The target is DNA mismatch repair protein MutT from Deinococcus cellulosilyticus.

Target sequence: MKKANGMILEQPLIQNAAGMVVINAQQQILLQQRASGLWDLPGGHLEPGESLEECAFRETLEETGLQVHAAHLLGVASGKDVYVDTPEGQRIFYVTAIYQAKAFEGELSCSSESKAVGFFPLHSLPDVISPSVKCVLQHLRENGL

Starting antibody Fv, numbered sequentially along each chain: VH: QVQLVQSGAEVKKPGSSVKVSCKASGYTSIDDGAHWVRQAPGQGLEWMGWIDLLYNQIQYNEKFKGRVTITADKSTSTAYMELSSLRSEDTAVYYCARTEGKEDYWGQGTTVTVSS VL: DIQMTQSPSSLSASVGDRVTITCKASQNIIKALAWYQQKPGKAPKSLISSASHLQSGVPSRFSGSGSGTDFTLTISSLQPEDFATYFCQQDFDTPFTFGQGTKVEIK

The predicted pose of the binder on its target:
Amino acid sequence: MKKANGMILEQPLIQNAAGMVVINAQQQILLQQRASGLWDLPGGHLEPGESLEECAFRETLEETGLQVHAAHLLGVASGKDVYVDTPEGQRIFYVTAIYQAKAFEGELSCSSESKAVGFFPLHSLPDVISPSVKCVLQHLRENGL
Amino acid sequence: QVQLVQSGAEVKKPGSSVKVSCKASGYTSIDDGAHWVRQAPGQGLEWMGWIDLLYNQIQYNEKFKGRVTITADKSTSTAYMELSSLRSEDTAVYYCARTEGKEDYWGQGTTVTVSS
Amino acid sequence: DIQMTQSPSSLSASVGDRVTITCKASQNIIKALAWYQQKPGKAPKSLISSASHLQSGVPSRFSGSGSGTDFTLTISSLQPEDFATYFCQQDFDTPFTFGQGTKVEIK
Repeated sequence: MKKANGMILEQPLIQNAAGMVVINAQQQILLQQRASGLWDLPGGHLEPGESLEECAFRETLEETGLQVHAAHLLGVASGKDVYVDTPEGQRIFYVTAIYQAKAFEGELSCSSESKAVGFFPLHSLPDVISPSVKCVLQHLRENGL
Repeated sequence: QVQLVQSGAEVKKPGSSVKVSCKASGYTSIDDGAHWVRQAPGQGLEWMGWIDLLYNQIQYNEKFKGRVTITADKSTSTAYMELSSLRSEDTAVYYCARTEGKEDYWGQGTTVTVSS
Repeated sequence: DIQMTQSPSSLSASVGDRVTITCKASQNIIKALAWYQQKPGKAPKSLISSASHLQSGVPSRFSGSGSGTDFTLTISSLQPEDFATYFCQQDFDTPFTFGQGTKVEIK
């Protein structure tokens, strides 16, 4: 009866997550559309027993259909400004490892968890992108992409 | 199941403001957005703006620049839309809409009549 | 802004007919497209999200297809209760624009 009775549910105050930057040969970045309409990186919460890299691979496959074979750590997003507020009013601070795929294969498919998936030209993204995507774009610009 | 209940009809004078509420119940996702759409008599649907409840990102249709404010109160699961400097052409039915997963839900609508 | 062009603007059909309504986006929106039904004096009702995802409680005679710029709503066997105006909407990027509507009249 978590939501039906209006009770505030206990949530982790710190959540580990992983995301994946997939850029194809046409310099397009892979994004998935969240329920709100925001375009975000493939990614999600770390599950018990998996590494952050395994989480990024798993979530990318589940959300987009693409199998990533190798990746490198691009960076970690954390700190006082890296949080989400739940509909119940709880603040959850995220520690998110962001990987960049070195090799991937498969055909795009939209899972039940994503409204849509697609590759976007890096210089022609929609305005409705998540903070994670904005952060990645800044990093790529600073490093010559 | 998700249900959206909007505040009641309003009659307003030109130059005043109106604030429409939209209370949601029955949803469990933090990955949700609240949209505001209006429909003038005999006209099509016009998107006014949106708030992403996960990241609190807000965007407005430029047509309403400076006149529309969208907010949310997460403790009451209620979204708000305020339209200021009302004109007679703002007479319309105002709808809220929300998404949970791939399912879209609409409120019943709030009629706002602007007349002197 | 992304323009959404619906066709036809209106149509008349008999009960049992297959009805198709098209929606064309002015740019590639992948599958970020929804279909709504609206009856006079009522709020819009969601039929389809993400181009082809049928909403809960919507009869299976409704289906959506397409990706990119060209999208179709199909009613496989028109019923008397399907008299309504149908709208598409893109939710790819703001402003999340609607098509102008297609009025379906039952003979």

Every structure and binding outcome here comes from computation, and nothing has been measured.

## Step 1: heavy I30T

What does a small polar side chain do at this CDR-H1 position?

Prediction: Heavy I30T performs about as well as the starting design in silico. Isoleucine rests against target T86 and P87, while threonine keeps only P87, and light F92 gains contact with target P126. The larger hydrophobic side chain appears dispensable, but with no gain, the mutation is set aside.

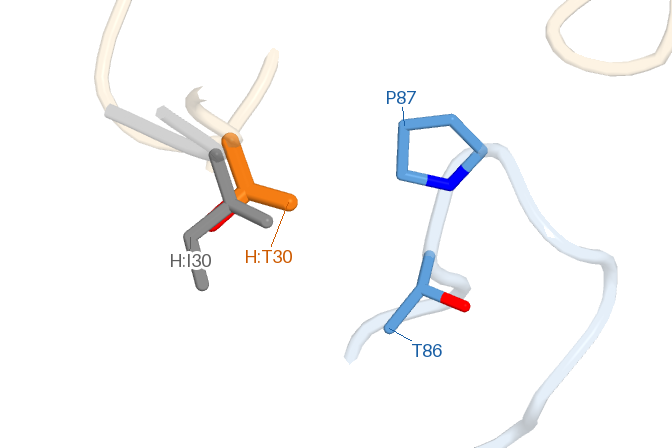
Heavy I30T beside target T86 and P87, with the old side chain gray, the new one orange and target residues blue. The close-ups each come from a single predicted structure, whose polar contacts are dashed; the description keeps to bonds found in a majority of the models.

## Step 2: heavy D31W

What happens when tryptophan replaces this CDR-H1 aspartate?

Prediction: The mutant is less likely to bind, by the model. Aspartate lies against target R34 and A35, forming a salt bridge with the arginine and a hydrogen bond to the alanine backbone. Tryptophan makes no lasting contact, although light F92 again reaches target P126. Losing the charge pairing probably contributes, and D31 stays.

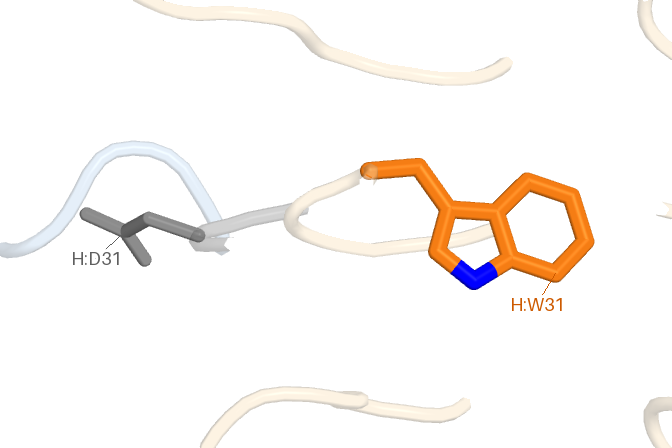
Heavy D31W, with the old binder laid onto the new pose and no target residue close enough to draw.

## Step 3: heavy and light meet the target, light F92L

How does leucine compare with phenylalanine in CDR-L3?

Prediction: Light F92L leaves the computed outcome essentially unchanged. Both residues nestle against target W39 and F120 and hydrogen-bond to W39 through their own backbone. This aromatic patch seems to accept an aliphatic partner as readily as a ring. The starting design remains the best so far.

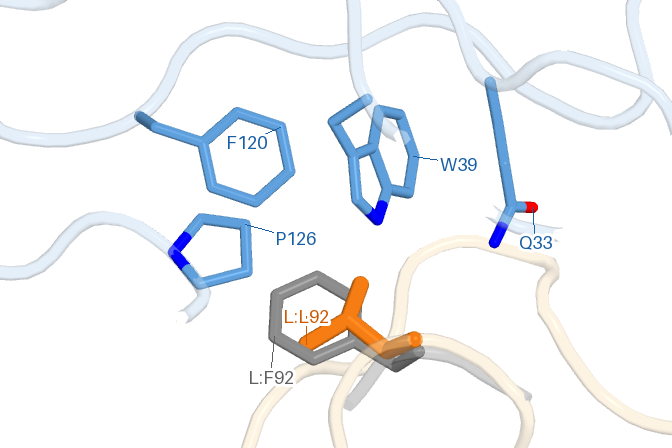
Light F92L among target Q33, W39, F120 and P126.

## Step 4: light D91F

What follows from trading this CDR-L3 charge for an aromatic ring?

Prediction: In silico, light D91F is level with the best design so far and is not kept. The salt bridge to target K115 goes, while the backbone hydrogen bond to target Q33 survives. Heavy D104 now pairs with K115, heavy H35 bonds to the target S36 backbone, and heavy K102 loses its bond to target S114. The interface apparently manages without a charge at light 91.

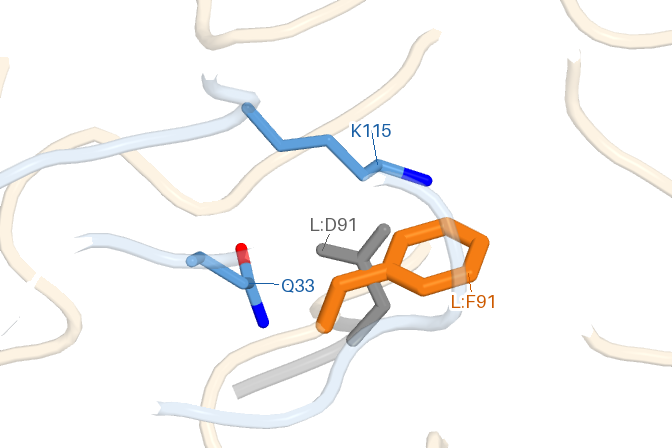
Light D91F beside target Q33 and K115.

## Step 5: light S50N

How does asparagine fare in place of this CDR-L2 serine?

Prediction: Light S50N underperforms by a wide margin in silico and is discarded. Serine hydrogen-bonds to the backbone of target K115. The model cannot place the mutant reliably, so there are no new contacts to compare. A bond this close to the backbone may leave no room for the longer amide.

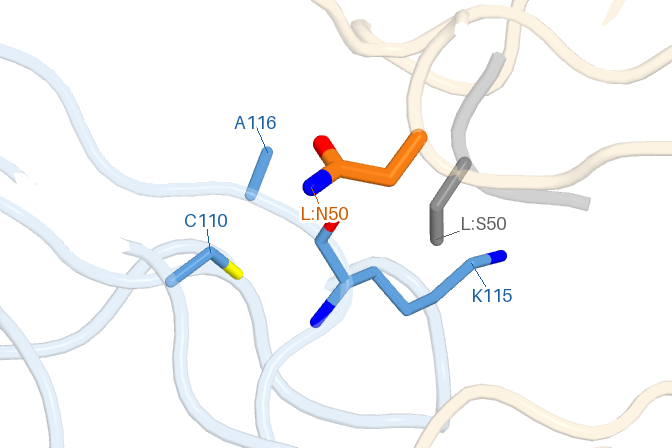
Light S50N near target C110, K115 and A116.

## Step 6: light D93S

This CDR-L3 aspartate sits near the like charge of target D127, so what does serine do here?

Prediction: By the model, light D93S is far less likely to bind. Aspartate touches target P126 and D127 and hydrogen-bonds to the backbone of D127 and V128. With serine, no dependable bound arrangement emerges. The aspartate's hold on this loop plausibly outweighs any repulsion, and it is retained.

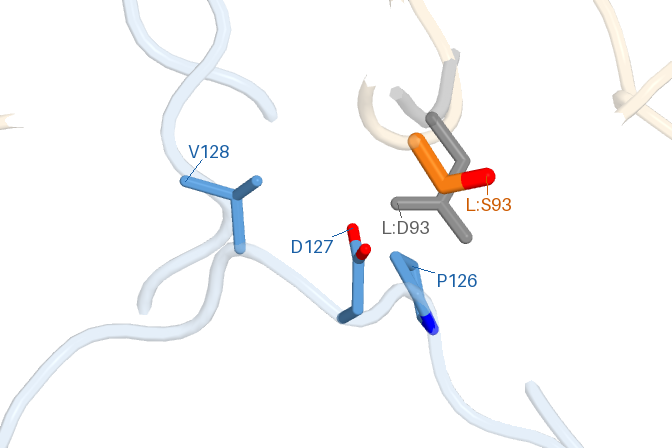
Light D93S beside target P126, D127 and V128.

## Step 7: heavy G101M

What comes of giving this CDR-H3 glycine a long side chain?

Prediction: Heavy G101M underperforms the best design so far in silico. Glycine only grazes target A35 and K115. Methionine finds no stable contact, and heavy D31 loses its hydrogen bond to the A35 backbone. The loop may depend on glycine's small size or flexibility, and the mutation is dropped.

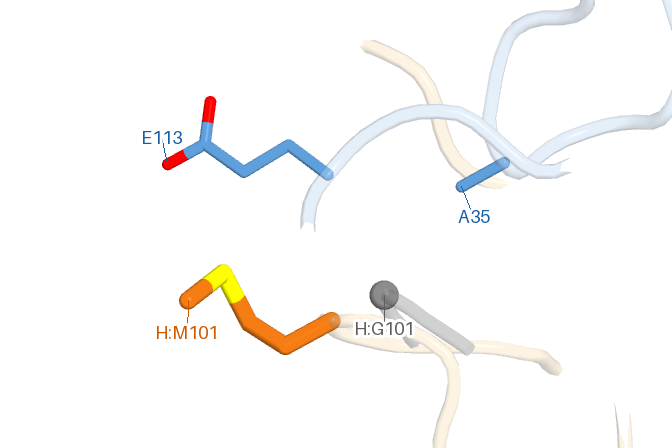
Heavy G101M near target A35 and E113.

## Step 8: light F92V

How does valine do at the position where leucine was tried?

Prediction: Light F92V outperforms the starting design in silico and becomes the best design so far. Valine keeps the backbone hydrogen bond to target W39 and the packing against W39 and F120, while light T94 loses touch with target V128. These contacts do not explain the gain. Since leucine made no difference, valine's shorter, beta-branched shape may suit the loop.

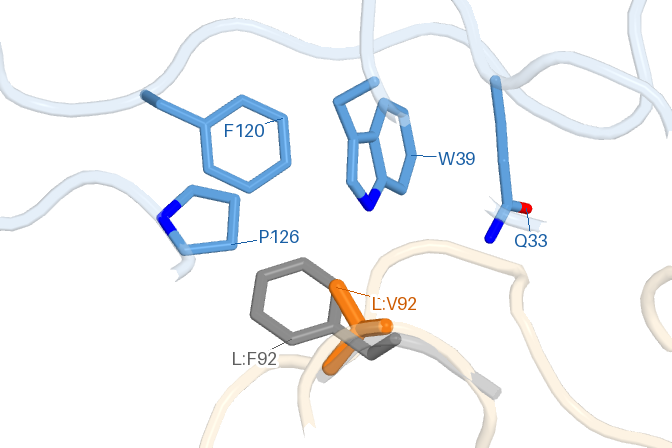
Light F92V among target Q33, W39, F120 and P126.

## Step 9: light D91N

With light V92 in place, what does neutralizing its neighbor do?

Prediction: The light D91N mutant is about as likely to bind, by the model, and is not carried forward. Asparagine preserves the backbone hydrogen bond to target Q33 but loses the salt bridge to target K115, with no replacement this time. Together with step 4, this suggests that the bridge contributes little.

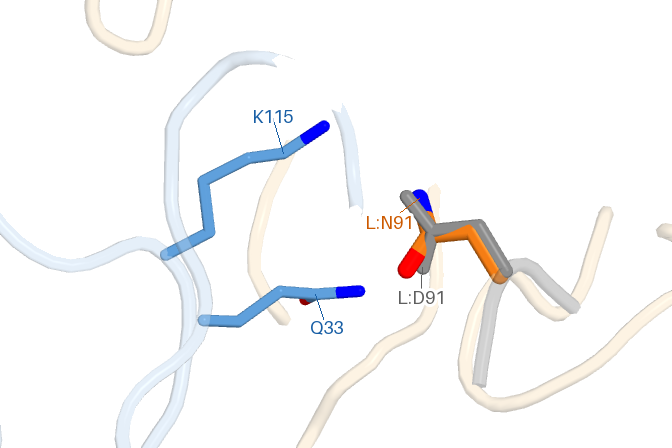
Light D91N beside target Q33 and K115.

## Step 10: heavy T99I

What happens when this CDR-H3 threonine becomes larger and wholly hydrophobic?

Prediction: Heavy T99I greatly underperforms in silico and is rejected. Either residue leans on target A35. With isoleucine, heavy D31 stops packing against target R34, and heavy Y55 picks up target S130. Such modest shifts hardly explain so large a drop, though added bulk or the missing hydroxyl could be responsible.

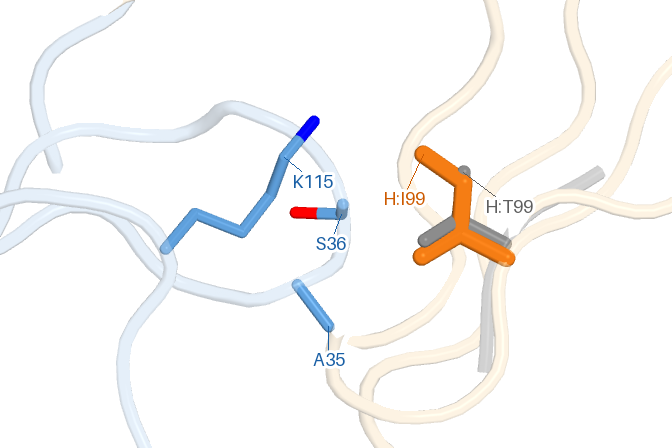
Heavy T99I near target A35, S36 and K115.

## Step 11: heavy I30N

How does an amide serve at this CDR-H1 position?

Prediction: The model finds little to choose between heavy I30N and the best design so far. Like threonine in step 1, asparagine stays against target P87 and lets go of T86. The position looks tolerant of polar side chains, and isoleucine remains.

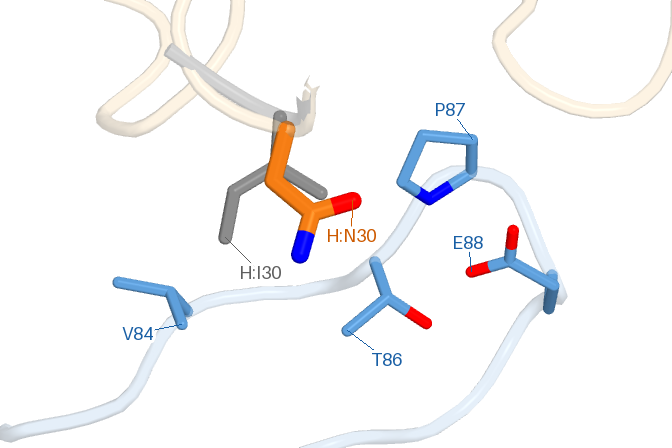
Heavy I30N near target V84, T86, P87 and E88.

## Step 12: heavy H35P

What does proline do at the end of CDR-H1?

Prediction: Heavy H35P makes no real difference in silico and is left out. Histidine only brushes target S36, and proline has no persistent contact. Heavy W50 also loses its packing against target L38. The histidine seems to add little directly, although this says little about how proline would affect antibody folding.

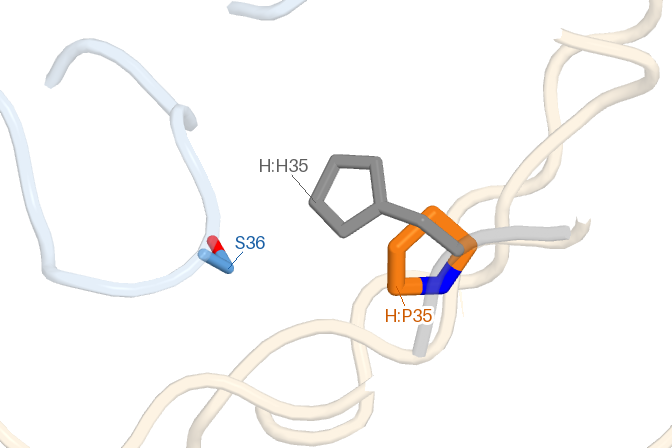
Heavy H35P near target S36.

## Step 13: heavy D32S

What follows when this CDR-H1 aspartate becomes serine?

Prediction: Heavy D32S is more likely to bind, by the model, and joins light F92V in the best design so far. Both side chains only skim target S36. However, heavy W50 now lies against target G37, and heavy T99 hydrogen-bonds to the target A35 backbone. A smaller, uncharged residue may let its neighbors settle more closely around this loop.

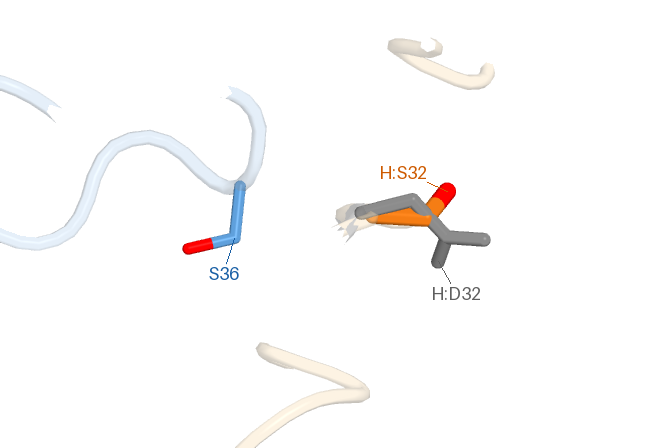
Heavy D32S beside target S36.

## Step 14: heavy I30T

How does this threonine behave alongside heavy S32 and light V92?

Prediction: Heavy I30T again roughly matches the best design so far in silico and is not adopted. This time it keeps target T86 and gives up P87, while heavy W50 loses its packing against target S36. Neither contact of heavy I30 seems essential by itself.

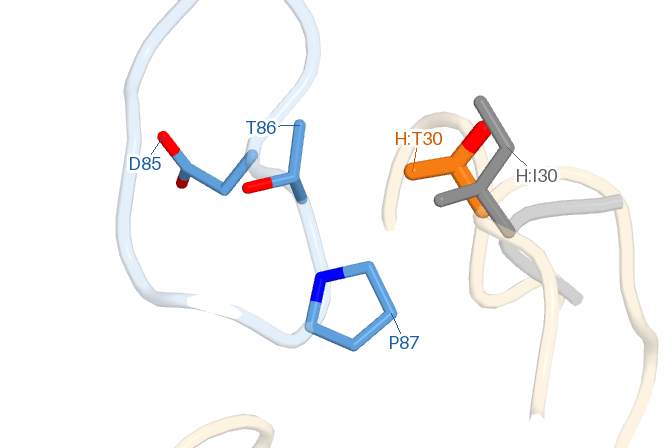
Heavy I30T beside target D85, T86 and P87.

## The resulting design

The best design overall carries light F92V and heavy D32S. It far outperforms the starting design in silico, and its interface is modelled with confidence.

Final sequence: VH: QVQLVQSGAEVKKPGSSVKVSCKASGYTSIDSGAHWVRQAPGQGLEWMGWIDLLYNQIQYNEKFKGRVTITADKSTSTAYMELSSLRSEDTAVYYCARTEGKEDYWGQGTTVTVSS VL: DIQMTQSPSSLSASVGDRVTITCKASQNIIKALAWYQQKPGKAPKSLISSASHLQSGVPSRFSGSGSGTDFTLTISSLQPEDFATYFCQQDVDTPFTFGQGTKVEIK

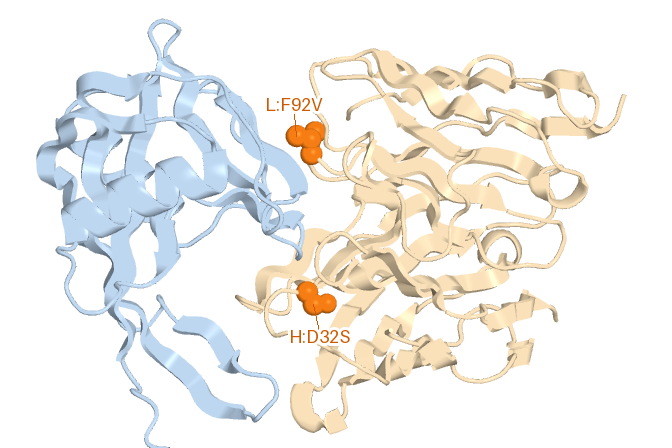
The whole final complex, with the target pale blue, the binder pale orange and side chains that differ from the start as orange spheres.

## What this target wants

The predictions favor a close, polar fit around target R34, A35 and S36. That means an acidic heavy D31 for the salt bridge, with small residues at heavy S32, T99 and G101. Bulkier hydrophobic replacements at heavy 31, 99 and 101 are all disfavored.

On the light chain, the model prefers a compact hydrophobic valine at 92 against target W39 and F120. It also favors serine at 50 and aspartate at 93, both bonding to the target's backbone. Avoid enlarging light S50 or removing light D93 merely because a like charge is nearby.

Heavy W50, L54 and Y55 supply packing around target L38, V84, V128 and P131, while heavy D52, Q57, K74 and K102 add hydrogen bonds, though none of these positions was varied. Heavy 30, heavy 35 and light 91 accept the substitutions tried, with no predicted gain.